# Reading a minibinder interface, mutation by mutation

An arginine in the first turn of a helix, just beyond a tyrosine-proline-glycine loop, marked the site on this target, a bacterial methylated-DNA--protein-cysteine methyltransferase. A 76-residue minibinder faced it with its second and third helices. All structures and binding effects here were computed, not measured, and may be mistaken.

Target sequence: MEERPPFEDAVVAVILATRPGDLMTYGEVASEAGYPGAARAVGTMLRKVPDLPWWRIISSTGRLLPHLQQEQAELLRTEGHRIVKGRVRLT

Starting binder: MSAREELLEAVRKLLSGEISYLWFISKVGEVLKKHGISEELTKEVSKYVDFTTEFAETGSRKSVEEFAEFARKHLN

Predicted structure:
Amino acid sequence: MEERPPFEDAVVAVILATRPGDLMTYGEVASEAGYPGAARAVGTMLRKVPDLPWWRIISSTGRLLPHLQQEQAELLRTEGHRIVKGRVRLT
Amino acid sequence: MSAREELLEAVRKLLSGEISYLWFISKVGEVLKKHGISEELTKEVSKYVDFTTEFAETGSRKSVEEFAEFARKHLN
């Protein structure tokens, strides 16, 4: 039986605590999980772990994922966000 | 073991494939907390560690080796 890495558990907990209408940057997730400076590792974890509200996690510039931009934008709009030119408008 | 020794062991395990990248990140965080590393030094370590995603994404060892060199020079 293999255990999950503590980093993964901590990040999953942070992300699952979000609600519709919330946004976090990758760096904010890493910091809240107790691993400041591990923003890129959060991105790696999100590609690995299913069933997370991944669309709520954005870059520090608000840019959406290039490969999933349409899907992410649709999900964010249903949660009340505005998307302009591939970026989330922070109001 | 010292913080330096634990981090270098984690590097060896990562490069050999014994542990995954996410386990490596977890171990680095554990070592920093266990040894009471200062906030200033923790910030420096974290910068190096964040770039080690290069290894997970491309297989290039450059950033992991730079982290190891930093650990040898700056940690006990």

Each step mutated the baseline, meaning the best design so far, and was judged against it.

## Helix 3 and the target's arginines

Step 1 made E57W, replacing a binder glutamate that formed a salt bridge with target R47. With this variant, binding was expected to fall far below the baseline. The complex could not be modelled reliably, but a bulky, neutral ring presumably made a poor substitute for the charge pair.

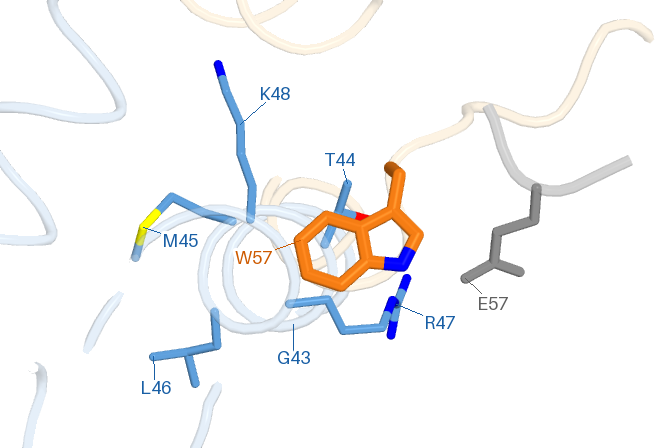
E57W laid onto the earlier design's pose near target T44 and R47, with the old side chain gray, the new one orange and target residues blue. Only one of the repeated predictions is pictured each time, with dashes for its possible hydrogen bonds; the description keeps to bonds found in a majority of the models.

Step 2 made D50Q. Binder D50 lay against target G37 and R40 and hydrogen-bonded to the backbone of A39 and R40. Against the baseline, D50Q likely lost on binding, and its placement was uncertain. The first turn of a helix exposes backbone NH groups, which probably suited a short, negative aspartate better than a longer, neutral glutamine.

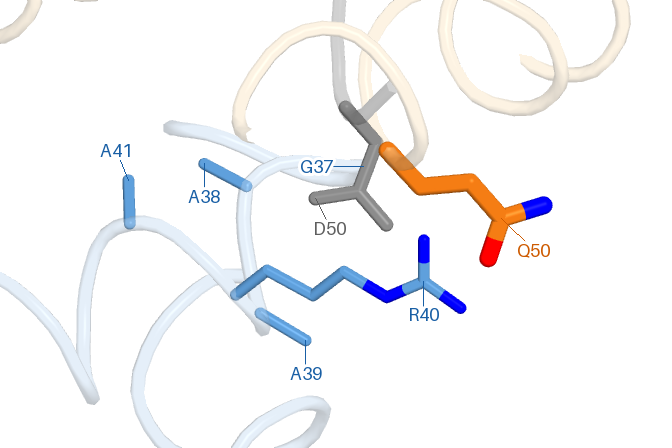
D50Q beside target residues G37 to A41.

Step 3 returned to the binder's partner for target R47 with E57D. The mutation was predicted to disfavor binding strongly, and no dependable pose emerged. Aspartate keeps the charge but is one carbon shorter, so reach apparently mattered here.

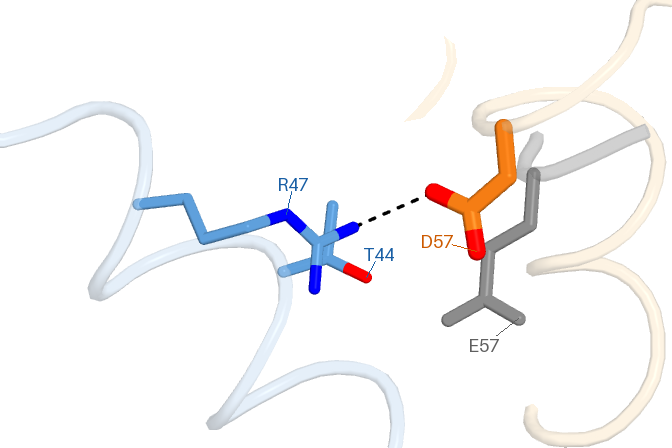
E57D near target T44 and R47.

Step 4 tried D50P, replacing the aspartate bonded to the backbone of target A39 and R40. Binding was expected to drop sharply relative to the baseline, which remained the starting design. No trustworthy arrangement was found. Proline's side chain cannot accept hydrogen bonds, and it may also have distorted helix 3.

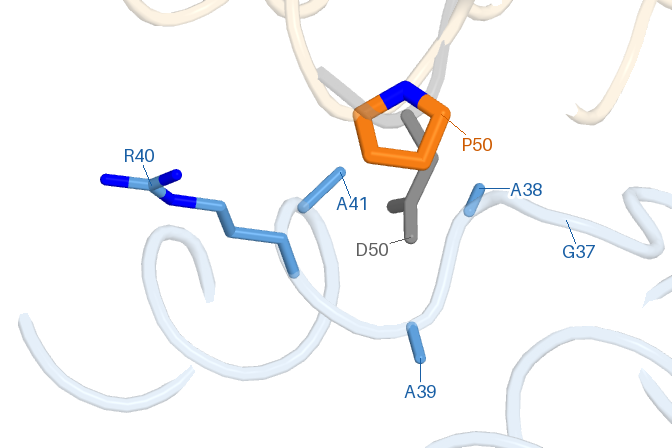
D50P beside target A39, R40 and A41.

## The target's loop and the adjoining helix

Step 5 made S46W in helix 3, where the serine hydrogen-bonded to the backbone of target P36. S46W likely won on binding by a wide margin, and it became the baseline. The tryptophan spread across target Y35, P36, G37 and A38, suggesting that covering this loop was worth more than the serine's bond. Elsewhere, binder L22 reached target K48 and binder I25 reached target A41, while binder D50 eased away from target G37.

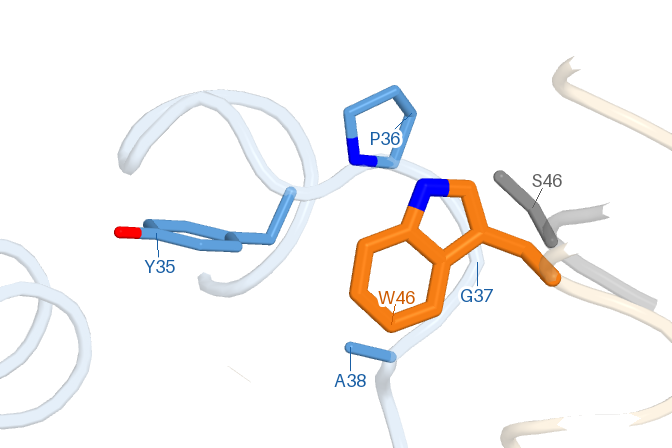
S46W at the target loop from Y35 to A38.

Step 6 combined L22Y/K33Q/F51Y. Binder L22 touched target P5, F7, M45 and K48, binder K33 had no lasting partner, and binder F51 rested on target R40. Applied to the baseline, the set was predicted to disfavor binding and was dropped.

Y22 kept the leucine's contacts and added a hydrogen bond to the backbone of target M45, Y51 stayed on R40, and Q33 remained unengaged. Binder T53 took over from I25 in touching target A41, and binder E57 hydrogen-bonded to target T44. These contacts did not explain the loss, and no single mutation could be blamed.

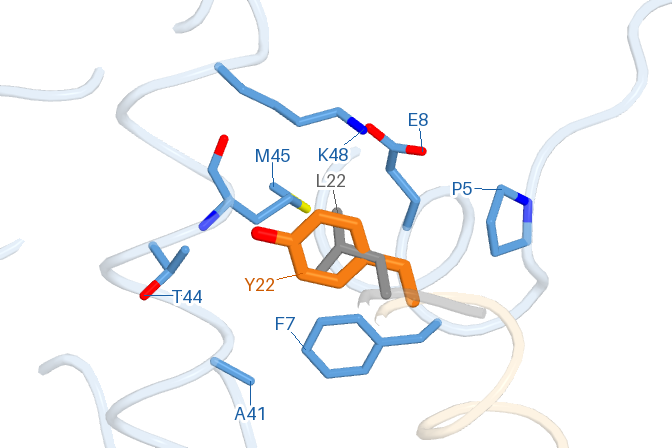
L22Y among target P5, F7, M45 and K48.

Step 7 made T53A, trimming a helix 3 threonine that leaned on target R40. Binding was expected to increase, and the mutation joined S46W in the baseline. A53 still touched R40, which now formed a salt bridge with binder E57, and binder Y21 settled against target A41. The smaller side chain may have given the arginine room to meet the glutamate.

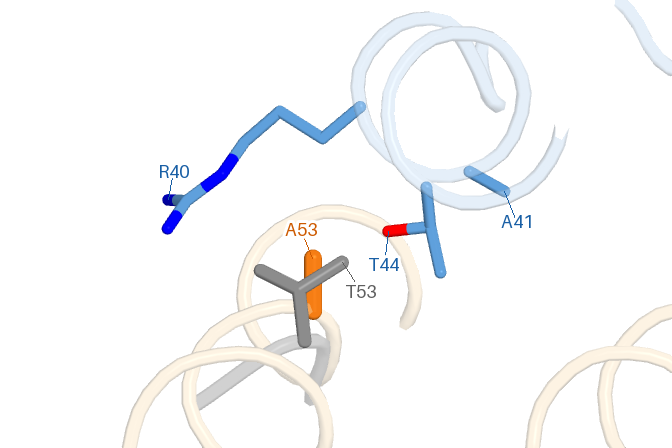
T53A near target R40, A41 and T44.

Step 8 made F51A, removing a binder ring that by then only grazed target R40. F51A likely tied with the baseline on binding and was not kept. Alanine grazed R40 too, so the ring seemed to have contributed little.

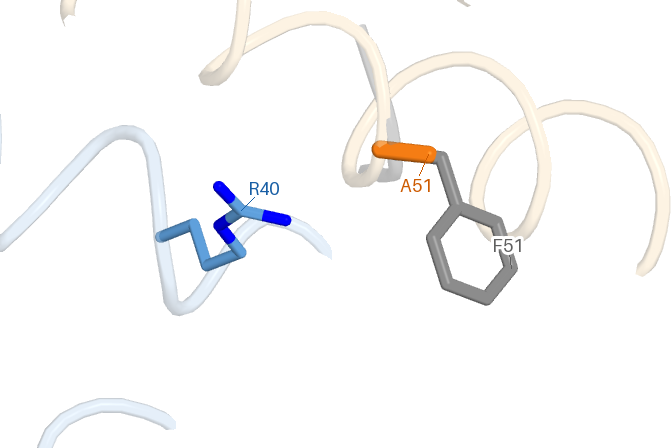
F51A beside target R40.

## Across both binder helices

Step 9 combined W23E/E54M/E57K. Binder W23 covered target E3, R4, P5 and P6, while binder E54 brushed target R40 and binder E57 paired with its charge. The set was predicted to disfavor binding heavily, and the binder's position was unresolved. Losing the aromatic cover or pointing a lysine at an arginine could each have hurt, but their effects were not separated.

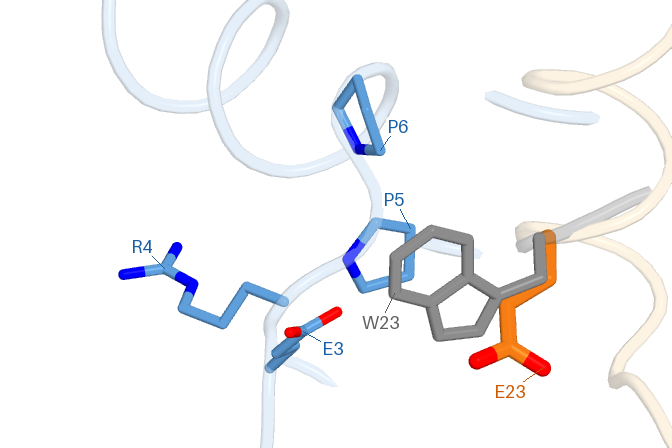
W23E laid onto the earlier design's pose, beside target E3 to P6.

Step 10 combined L22K/W46F/D50S. Binder L22 met target P5, F7 and M45, and binder W46 covered the loop. Binder D50 touched target G37, A38 and R40 and bonded to the backbone of A39 and R40. Binding was expected to decrease greatly relative to the baseline, and no reliable complex resulted. A charge in a greasy patch, a smaller ring and the missing carboxylate were all plausible causes.

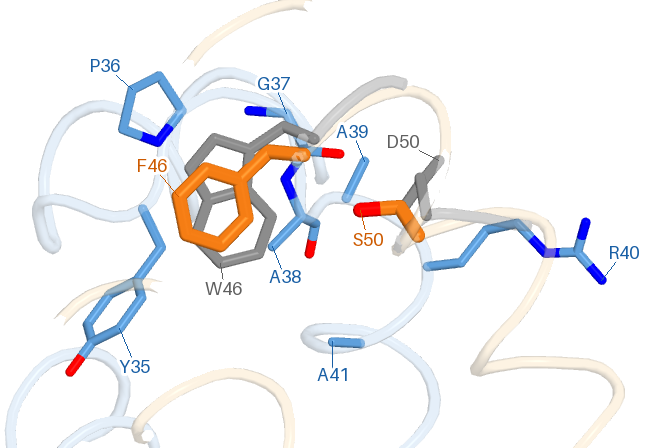
D50S and W46F laid onto the earlier design's pose, along target Y35 to A41.

Step 11 combined Y21F/G29N/V49A. On helix 2, Y21 touched target A41 and G29 scarcely reached target Y35; on helix 3, V49 had no regular target contact. The combination likely won on binding, and all three mutations entered the baseline.

F21 met both A41 and T44 of the target, N29 lay against Y35, and A49 stayed out of contact. Binder L22 also reached target E8, and binder D50 gained a hydrogen bond to the backbone of A41. A closer overall fit may have helped, though the credit belonged to the set.

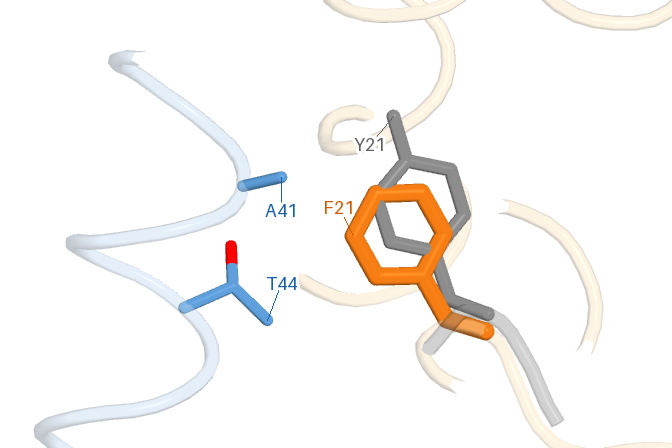
Y21F beside target A41 and T44.

## Along helix 2

Step 12 made F21N, replacing the ring that sat on target A41 and T44. It was predicted to disfavor binding strongly. N21 held no consistent contact, and binder L22 lost touch with target E8. Asparagine was probably too short and polar for the methyl groups of this patch.

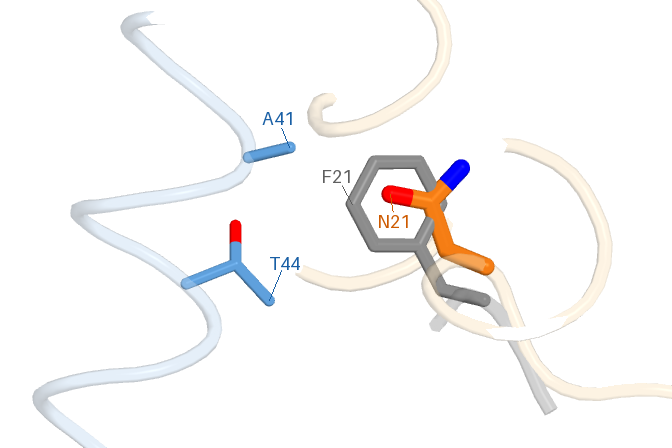
F21N near target A41 and T44.

Step 13 made S26N. Binder S26 nestled against target P6 and hydrogen-bonded to the backbone of F7. Binding was expected to fall far below the baseline. N26 still touched P6 but bonded to target Y35 instead, and binder L22, I25 and D50 lost contact with target E8, Y35 and G37, respectively. The serine's backbone bond may have helped seat the whole interface.

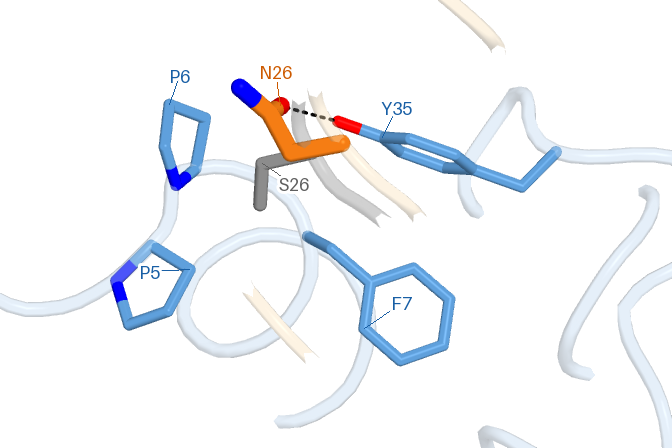
S26N among target P6, F7 and Y35.

Step 14 tried S26F on the same serine beside target P6 and F7. Against the baseline, it likely lost heavily on binding. The ring touched P6 but could not bond to the F7 backbone. Both replacements were larger and gave up that bond, suggesting a need for a small hydroxyl side chain.

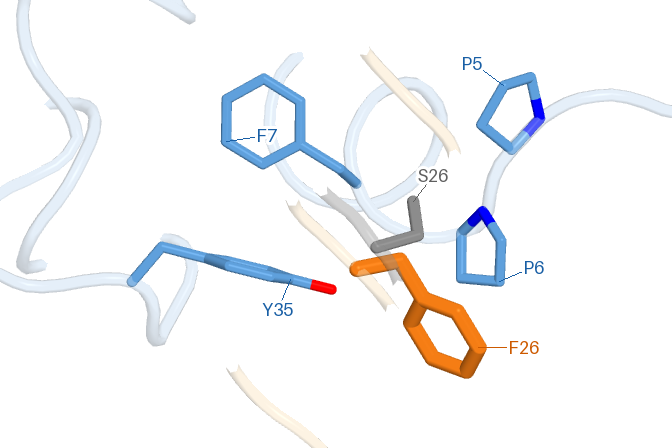
S26F among target P5, P6, F7 and Y35.

Step 15 made N29W, enlarging the binder residue that rested on target Y35. It was predicted to disfavor binding by a large margin. W29 still touched Y35, but binder I25 parted from target Y35 and A41, and binder D50 lost its bond to the target's A39 backbone. The bulky ring may have wedged the surfaces apart.

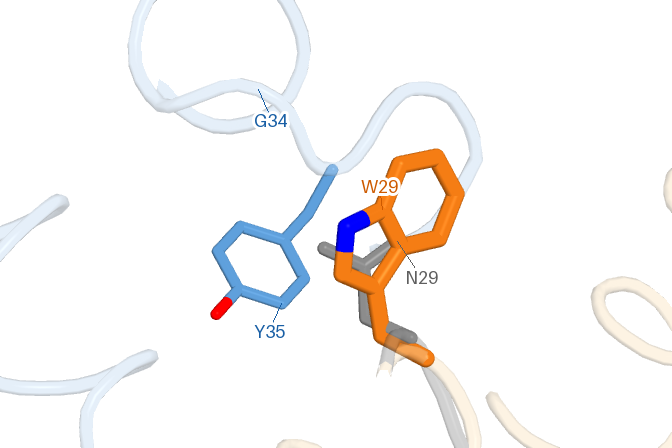
N29W beside target G34 and Y35.

## The middle of helix 3

Step 16 made F51L, where the binder's ring leaned on target R40. Binding was expected to stay about level with the baseline, so F51 remained. Leucine only skimmed R40, and as with alanine, close contact here appeared dispensable.

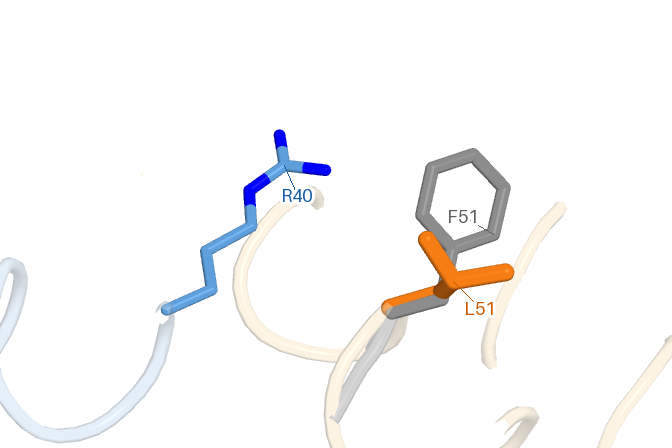
F51L beside target R40.

Step 17 combined D50W/F51E/A56T. Binder D50 touched target G37, A38 and R40 and bonded to the backbone of A39, R40 and A41. Binder F51 lay on R40, and binder A56 just reached target T44. The set likely lost on binding by a wide margin, and its pose was uncertain. Removing the aspartate was the likeliest cause, given D50Q and D50P, although the other mutations could have contributed.

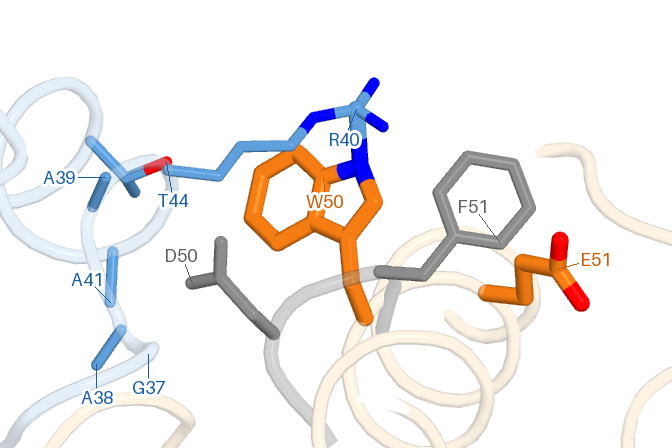
D50W and F51E near target G37 to A41 and T44.

## What this target wants from a binder

The best design came from step 11. It carried Y21F/G29N/S46W/V49A/T53A, had a confidently modelled interface, and was predicted to bind far better than the start.

Final binder: MSAREELLEAVRKLLSGEISFLWFISKVNEVLKKHGISEELTKEVWKYADFTAEFAETGSRKSVEEFAEFARKHLN

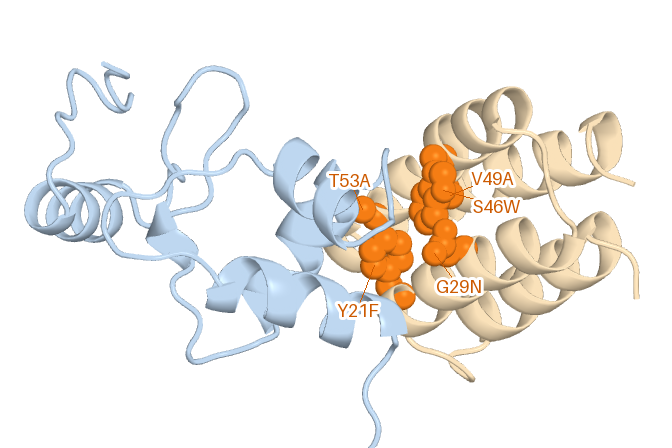
The whole final complex, with the target pale blue, the binder pale orange and side chains that differ from the start as orange spheres.

On binder helix 3, the predictions favored tryptophan at 46 to cover the target's loop, aspartate at 50 to accept hydrogen bonds from the backbone of target A39 to A41, a small alanine at 53, and glutamate at 57 to reach target R40 and R47. Position 51 tolerated alanine and leucine.

On helix 2, they favored an aromatic ring at 21 against target A41 and T44, serine at 26 for the backbone of target F7, and asparagine over tryptophan at 29. Binder L22, W23 and I25 supplied nonpolar cover around target P5, P6 and F7, though none was mutated alone.

The predictions argued against replacing D50, shortening E57 or removing its negative charge, placing a small polar residue at 21, and putting bulky side chains at 26 or 29. A large ring was favored over the target's loop, while beside the first turns of its helices the preference was for short side chains that bonded to the backbone.